# Editing a minibinder against an NlpC/P60 domain

A valine sat at the heart of the target site, in a loop that also carried a histidine, a leucine and a neighbouring arginine and aspartate. The target was an NlpC/P60 domain-containing protein from Alphaproteobacteria, and the binder was a helical design of 64 residues. All structures and effects on binding were computed rather than measured.

Target sequence: MTSADPARVIAIARSWLGTPYHDQASLRDVGCDCLGLARGVWREVVGPEPFPIPPYSRDWGETGPREVLAEGARRMMIEVPPVEAGPGALVLFRMKPRAIAKHVGILTQPDTFLHAYERLGVIEEPFTPSWRRRIAFAFLFPQR

Starting binder: MSRSEELVELFKKIFRELVKEEGMSYLEAYKAMKKVISPKAWKELEKAVAEAVEELKREKRERQ

Backbone model:
Amino acid sequence: MTSADPARVIAIARSWLGTPYHDQASLRDVGCDCLGLARGVWREVVGPEPFPIPPYSRDWGETGPREVLAEGARRMMIEVPPVEAGPGALVLFRMKPRAIAKHVGILTQPDTFLHAYERLGVIEEPFTPSWRRRIAFAFLFPQR
Amino acid sequence: MSRSEELVELFKKIFRELVKEEGMSYLEAYKAMKKVISPKAWKELEKAVAEAVEELKREKRERQ
């Protein structure tokens, strides 16, 4: 499995800037959540999502030891160590101790990343050391 | 035309009217439609909204 061109991934991800936050949505310029941003980028970079995400399973993996998002991404994407995550990588952040890593971002430059943030929608902000330390898993988009 | 394609065209028409005639934002129009549309047709709604947004953006560029 070869990775997609990072420049293409970044351009597509940036086309989502300003999309309002809306839980369980994945509609560019209309609404998305953090997973919805990643899903939208996937559809444009790679193609149709390989399996549906049922609405009732949005709470799946919020508790317990199993990393269901990372496991799902591992089936579809190219996993790399977090220290090797560069521009174009999809990253999963662990936001709380003992929680699964479920907050999603896309690196755009060595010092910036894109994510959907509840009150702000899709924004690009500094990728500070604090954010980098929160990366639990990192992935590259596969080539179509 | 399939029933799915007919629903997409109907939903595009309604979404465009909510945005252009009622002055709703894209998110407002999407939420208003989703509230009254059966979950069985949400795939058609999402396709219609995505297509309508691209059409509306194109039309805005042409007016400028």
């Amino acid at each position: 499995m070869t990775s997609a061109d990072p420049a293409r991934v970044i351009a597509i991800a940036r086309s989502w800037l300003g999309t309002p936050y809306h839980d369980q949505a994945s509609l560019r310029d209309v609404g998305c959540d953090c997973l919805g941003l990643a899903r939208g980028v996937w559809r444009e970079v790679v193609g149709p999502e390989p399996f549906p995400i049922p609405p009732y399973s949005r709470d799946w993996g919020e508790t317990g030891p199993r990393e269901v998002l990372a496991e799902g991404a591992r089936r579809m994407m190219i996993e790399v160590p977090p220290v090797e995550a560069g521009p174009g990588a999809l990253v999963l952040f662990r936001m709380k101790p003992r929680a699964i890593a479920k907050h999603v971002g896309i690196l755009t430059q060595p010092d910036t990343f894109l994510h959907a943030y509840e009150r702000l929608g899709v924004i690009e902000e500094p990728f500070t050391p604090s954010w980098r330390r929160r990366i639990a898993f990192a992935f590259l988009f596969p080539q179509r | 035309m399939s029933r799915s394609e007919e629903l997409v065209e109907l939903f595009k028409k309604i979404f465009r009217e909510l945005v252009k005639e009622e002055g709703m934002s894209y998110l407002e129009a999407y939420k208003a439609m989703k509230k009254v549309i059966s979950p069985k047709a949400w795939k058609e709604l999402e396709k219609a909204v995505a297509e309508a947004v691209e059409e509306l953006k194109r039309e805005k560029r042409e007016r400028q």

In the starting model, Tyr26, Leu27 and Tyr30 from the binder's second helix gathered around that valine, target Val30. They also reached target Asp29, His22 and Leu27, respectively, while binder Lys31 lay against His22. From the third helix, binder Glu46 rested on target Leu27 and binder Val49 on target Val30. Binder Glu54 formed a salt bridge with target Arg28, and binder Lys57 with target Asp29, although each also lay near the like-charged member of that pair.

## Trial 1

Lys31→Phe, in the binder's second helix, made the modelled interaction much weaker. The lysine had lain against target His22, but the variant could not be placed reliably on the target. A rigid aromatic ring may have been too bulky for a space that accepted a flexible chain. Lys31 stayed.

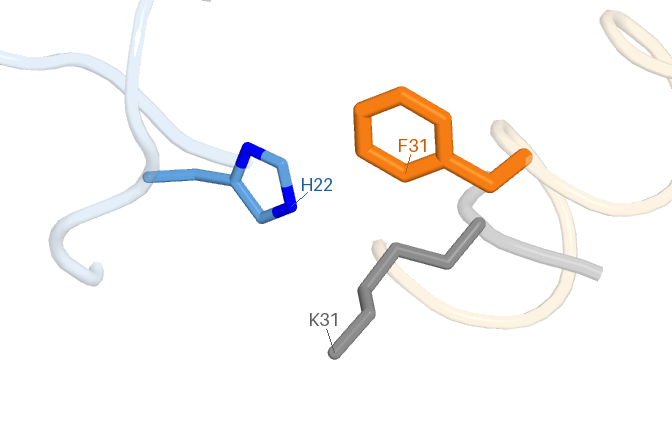
Lys31→Phe beside target His22, with the old side chain in gray, the new one in orange and the target residue in blue. Each close-up shows one of several predicted models, with close polar atoms joined by dashes; only those that persist from model to model count as bonds in the text.

## Trial 2

Tyr26→Asn/Tyr30→Met gave a far poorer predicted binder and was dropped. Both second-helix tyrosines had covered target Val30, with Tyr26 also meeting target Asp29 and Tyr30 target Leu27. No dependable binding arrangement emerged without them. Losing broad aromatic surfaces was a plausible cause, though the effects of the two edits could not be separated.

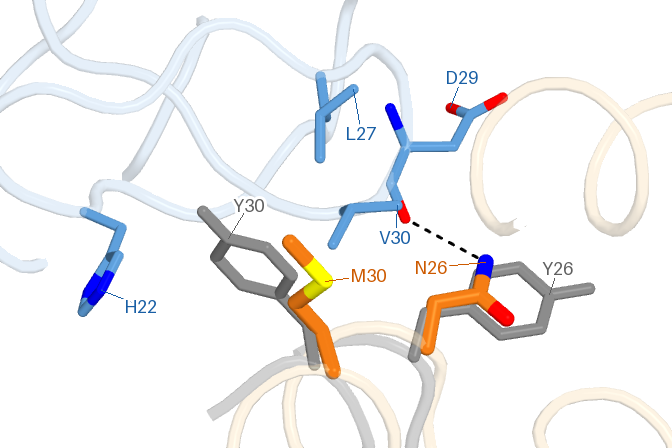
Tyr26→Asn/Tyr30→Met with target His22, Leu27, Asp29 and Val30.

## Trial 3

With Glu46→Met/Glu54→Ala, both in the third helix, the modelled interface deteriorated. Glu46 had rested on target Leu27, and Glu54 had paired with target Arg28. Alanine cannot make that salt bridge, which may have contributed, but the variant's position was uncertain and neither edit was tested alone. Both glutamates remained.

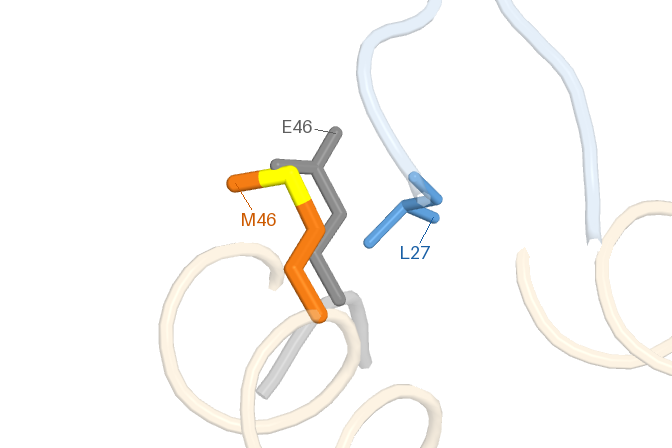
The Glu46→Met edit next to target Leu27.

## Trial 4

The predicted effect of Val53→Met was strongly negative. This third-helix valine had only grazed target Asp29 and Val30, and the methionine variant found no convincing placement. Light contact need not mean spare room, and the longer side chain may have crowded the target loop. The edit was discarded.

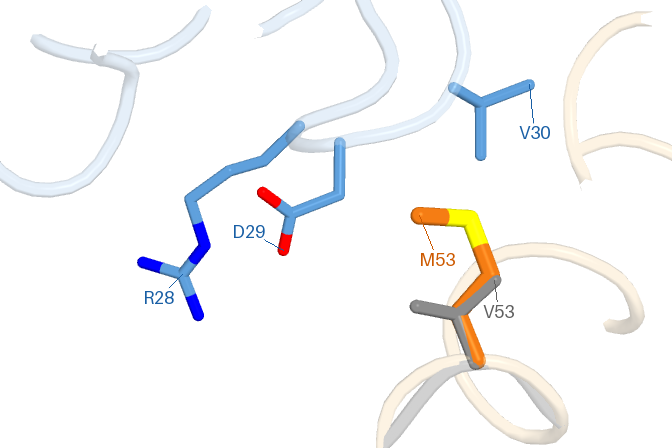
Val53→Met, overlaid on the earlier design's pose, with target Arg28, Asp29 and Val30.

## Trial 5

Leu27→Gln/Glu46→Phe left the binder's modelled interaction much weaker. Binder Leu27 had sat against target His22 and Val30, and binder Glu46 against the target's own Leu27. The new contacts could not be read with confidence. Either a polar amide in a nonpolar patch or a bulky ring at position 46 could have been responsible. The starting design remained the best design so far.

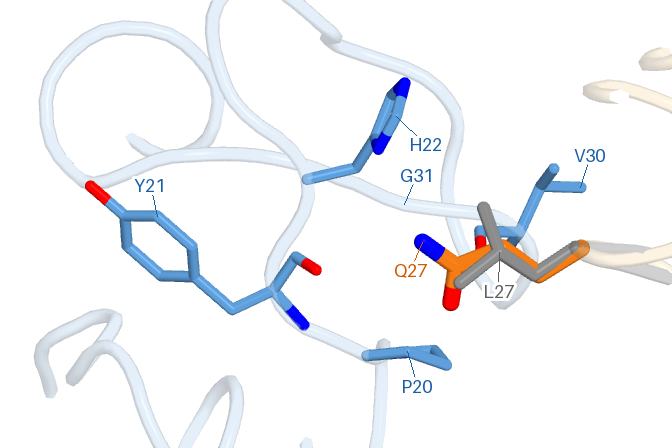
Binder Leu27→Gln, superimposed on the earlier design's pose, with target Pro20, Tyr21, His22, Val30 and Gly31.

## Trial 6

Glu46→Asp/Val49→Ile had an essentially neutral predicted effect. The shorter aspartate still reached target Leu27. Where Val49 had pressed on target Val30, the isoleucine only brushed that residue and target Leu27. These third-helix edits preserved charge and hydrophobicity, which probably explained why they were tolerated, but they were not carried forward.

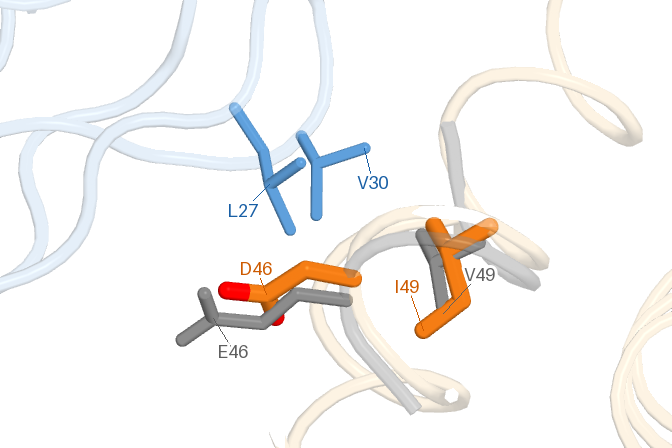
Glu46→Asp/Val49→Ile with target Leu27 and Val30.

## Trial 7

Glu17→Ala, in the first helix, produced a better predicted binder. Neither residue made lasting contact with the target, so the contacts did not explain the gain. Alanine favors helices and the edit removed a negative charge, either of which might have acted indirectly. This variant became the best design so far.

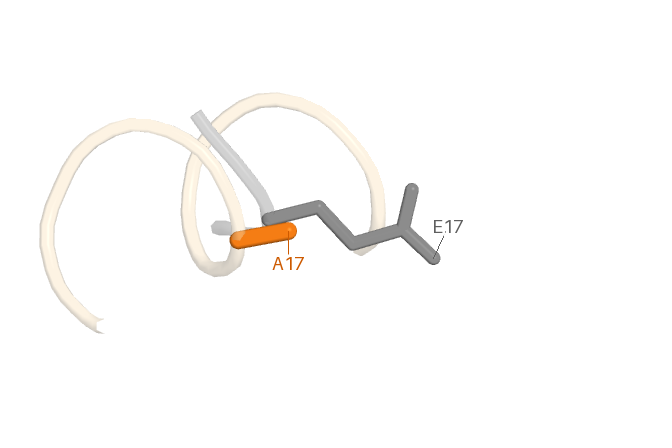
Glu17→Ala, with no target residue near enough to be drawn.

## Trial 8

After Ala50→Gln, the modelled interaction was about as strong as before. The third-helix alanine had just reached target Leu27, whereas glutamine extended its amide to form a hydrogen bond with the backbone of target Arg28. The cost of ordering and desolvating a flexible polar side chain may have offset that bond. The edit was not adopted in this trial.

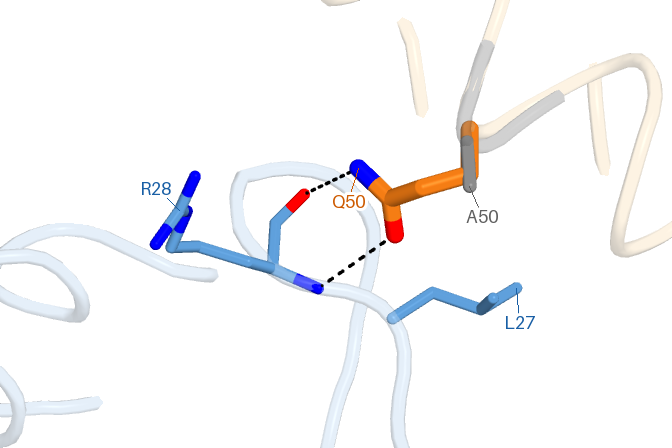
Ala50→Gln alongside target Leu27 and Arg28.

## Trial 9

Ala50→Leu made no appreciable difference to predicted binding. Leucine turned a glancing contact with target Leu27 into fuller nonpolar packing, and binder Lys57 no longer lay near the like charge of target Arg28. Both changes looked favorable, so the contacts did not account for the flat result. Alanine stayed in place.

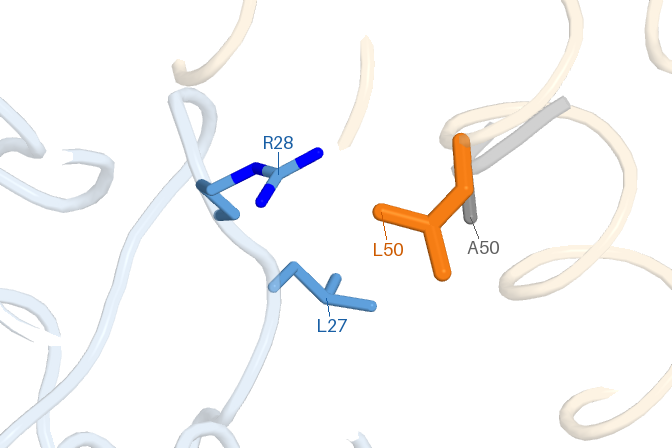
Ala50→Leu alongside target Leu27 and Arg28.

## Trial 10

With Lys31→Ile, the modelled interface improved greatly. Isoleucine lay against target His22, just as lysine had, so the partner was unchanged while the chemistry differed. A compact hydrocarbon could presumably cover the histidine ring without bringing a charge into the interface. Given the loss with phenylalanine in trial 1, size and shape seemed to matter as well as hydrophobicity. Ile31 joined Ala17 in the best design so far.

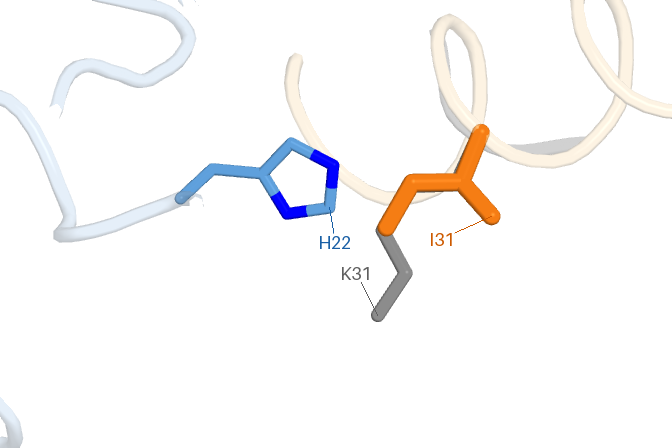
Lys31→Ile beside target His22.

## Trial 11

The predicted effect of Ala50→Gln/Glu54→Asp was positive, and both edits were kept. Gln50 again replaced a faint contact with target Leu27 by a hydrogen bond to the backbone of target Arg28. Asp54 preserved the salt bridge to Arg28 and remained near the like charge of target Asp29, while binder Lys57 gained packing against Asp29.

Glutamine alone had been neutral, so the shorter acid may have helped this part of the third helix settle against the loop. However, Asp54 was never tested alone and Ile31 had arrived in the meantime, so the credit belonged to the pair.

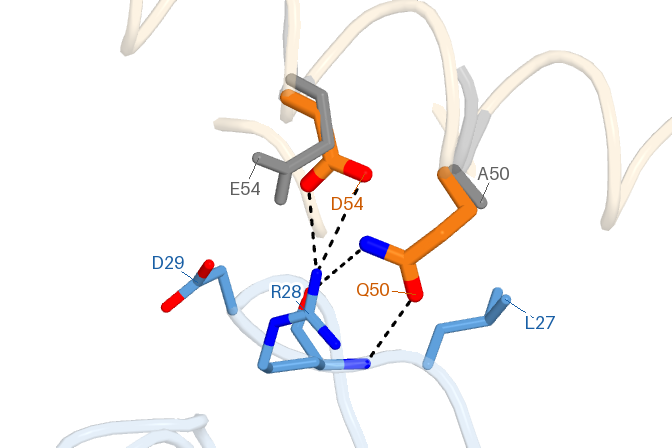
Ala50→Gln/Glu54→Asp with target Leu27, Arg28 and Asp29.

## Trial 12

Tyr26→Leu yielded a poorer predicted binder. In the best design so far, this second-helix tyrosine leaned on target Val30, and leucine met both Val30 and target Asp29. Reaching another residue did not ensure a better fit, and the flat ring or its hydroxyl may have supplied something leucine lacked. Tyr26 was retained.

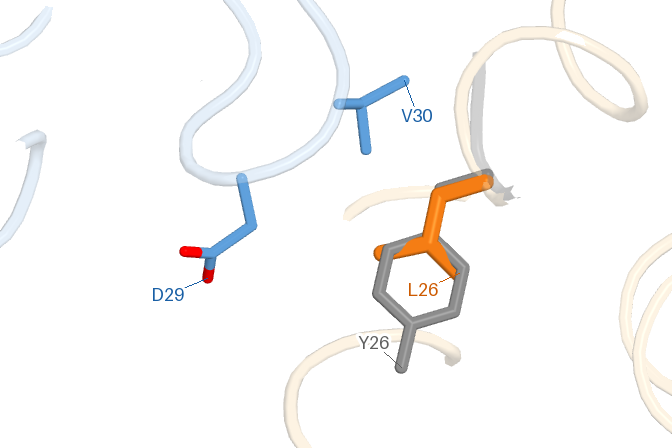
Tyr26→Leu near target Asp29 and Val30.

## Trial 13

Ser38→Pro, in a binder loop, left the modelled interaction essentially unchanged. Neither serine nor proline engaged the target consistently. The loop apparently accommodated proline's restricted backbone without benefit to the interface, and the edit was set aside.

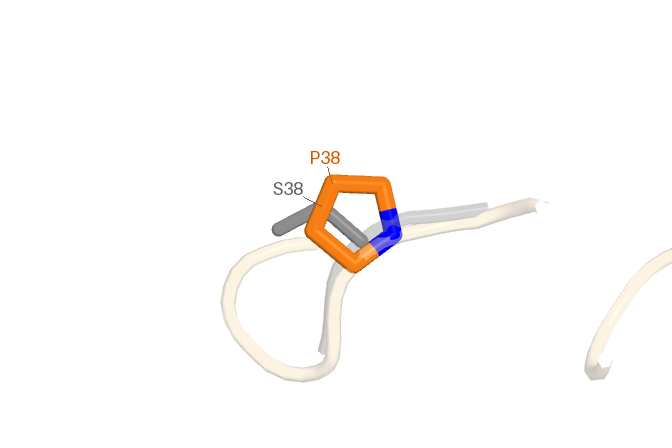
Ser38→Pro, with no target residue close enough to show.

## Trial 14

Met24→Leu, also in a binder loop, was neutral in its predicted effect. It exchanged one hydrophobic side chain for another at a position with no sustained target contact before or after. Methionine stayed.

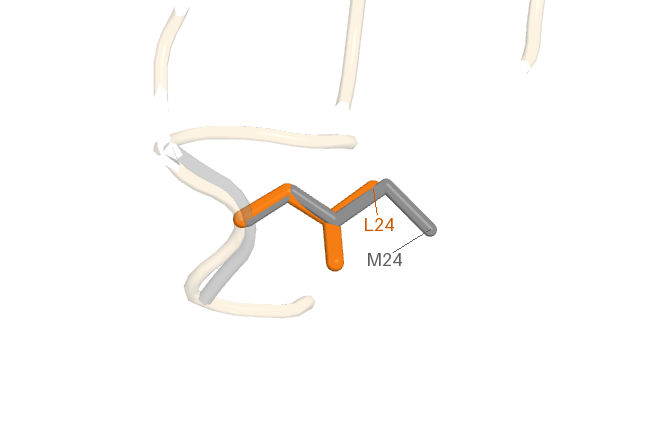
Met24→Leu, with no target residue within drawing range.

## Trial 15

Val53→Ala made the modelled interaction stronger. Valine had skimmed target Arg28, Asp29 and Val30, while alanine kept only a light touch on Val30. Together with the large loss from methionine in trial 4, this suggested a tight spot where a small side chain let the third helix sit more comfortably. Alanine's preference for helices may also have helped. Ala53 was carried forward.

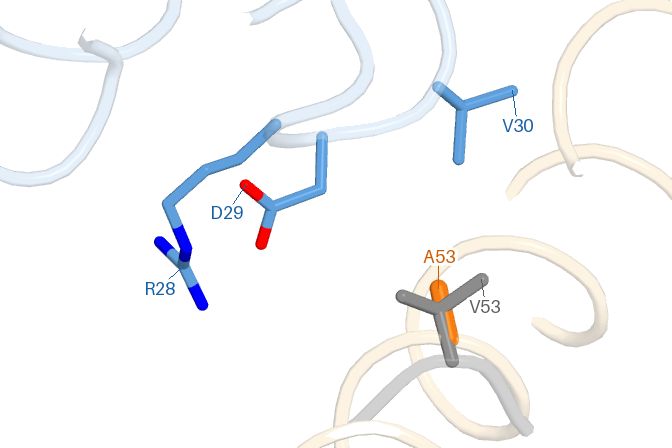
Val53→Ala with target Arg28, Asp29 and Val30.

## Trial 16

With Gln50→His/Asp54→Glu, the modelled interface deteriorated sharply. Gln50 had nestled against target Leu27 and Arg28 and hydrogen-bonded to the arginine's backbone. Histidine lost that bond and scarcely reached either residue. Glu54 kept the salt bridge to target Arg28 and, unlike Asp54, was clear of target Asp29. The contacts made histidine the likelier cause, although the paired edit could not establish this. Neither edit was kept.

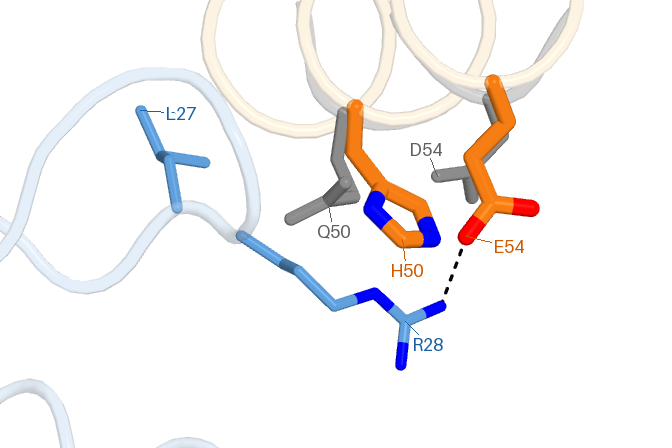
Gln50→His/Asp54→Glu with target Leu27 and Arg28.

## Trial 17

Leu27→Glu, in the binder's second helix, had a strongly negative predicted effect. Leucine had fitted against target His22 and Val30, whereas glutamate left both and lay against target Pro20. A charged group was probably unsuited to this patch, consistent with the loss in trial 5, where a polar residue here was part of a paired edit. The leucine was retained.

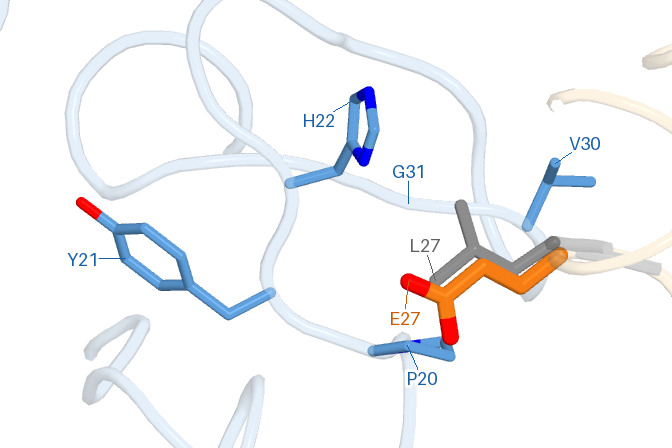
Binder Leu27→Glu with target Pro20, Tyr21, His22, Val30 and Gly31.

## The resulting design

The best design overall came from trial 15 and carried Glu17→Ala/Lys31→Ile/Ala50→Gln/Val53→Ala/Glu54→Asp. It was a far better predicted binder than the starting design, and its interface was modelled with confidence.

Final binder: MSRSEELVELFKKIFRALVKEEGMSYLEAYIAMKKVISPKAWKELEKAVQEAADELKREKRERQ

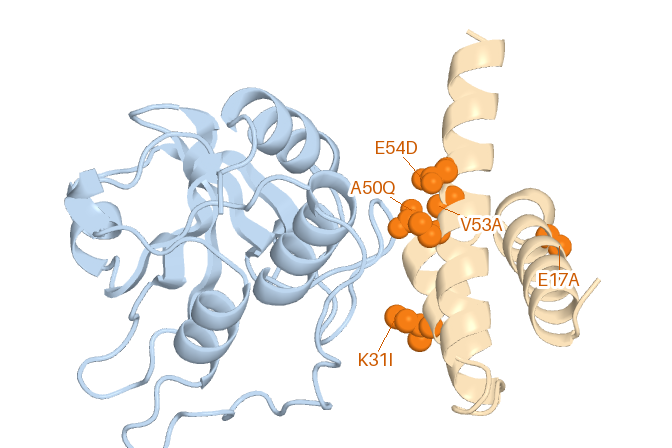
The final complex, with the target in pale blue, the binder in pale orange and the side chains that differ from the start as orange spheres.

## What this target wants from a binder

The predictions favored a largely nonpolar face over target His22, Leu27 and Val30. The binder supplied it with tyrosines at 26 and 30, leucine at 27, valine at 49 and a compact isoleucine at 31, the edit with the largest predicted gain. Binder Glu46 also rested on target Leu27, and conservative replacements at 46 and 49 were tolerated together.

Around target Arg28 and Asp29, the favored arrangement was polar. Binder Gln50 bonded to the backbone, in combination with Asp54 opposite the arginine, while the unvaried Lys57 paired with the target's aspartate. Position 53 did best with a small alanine, and alanine at 17 helped without any steady contact.

The predictions argued against phenylalanine at binder position 31, methionine at 53, a negative charge at 27 and leucine in place of Tyr26. With less certainty, because the evidence came from paired edits, they also discouraged removing the ring at 30, placing large hydrophobic residues at 46, using histidine at 50 or giving up the acid at 54.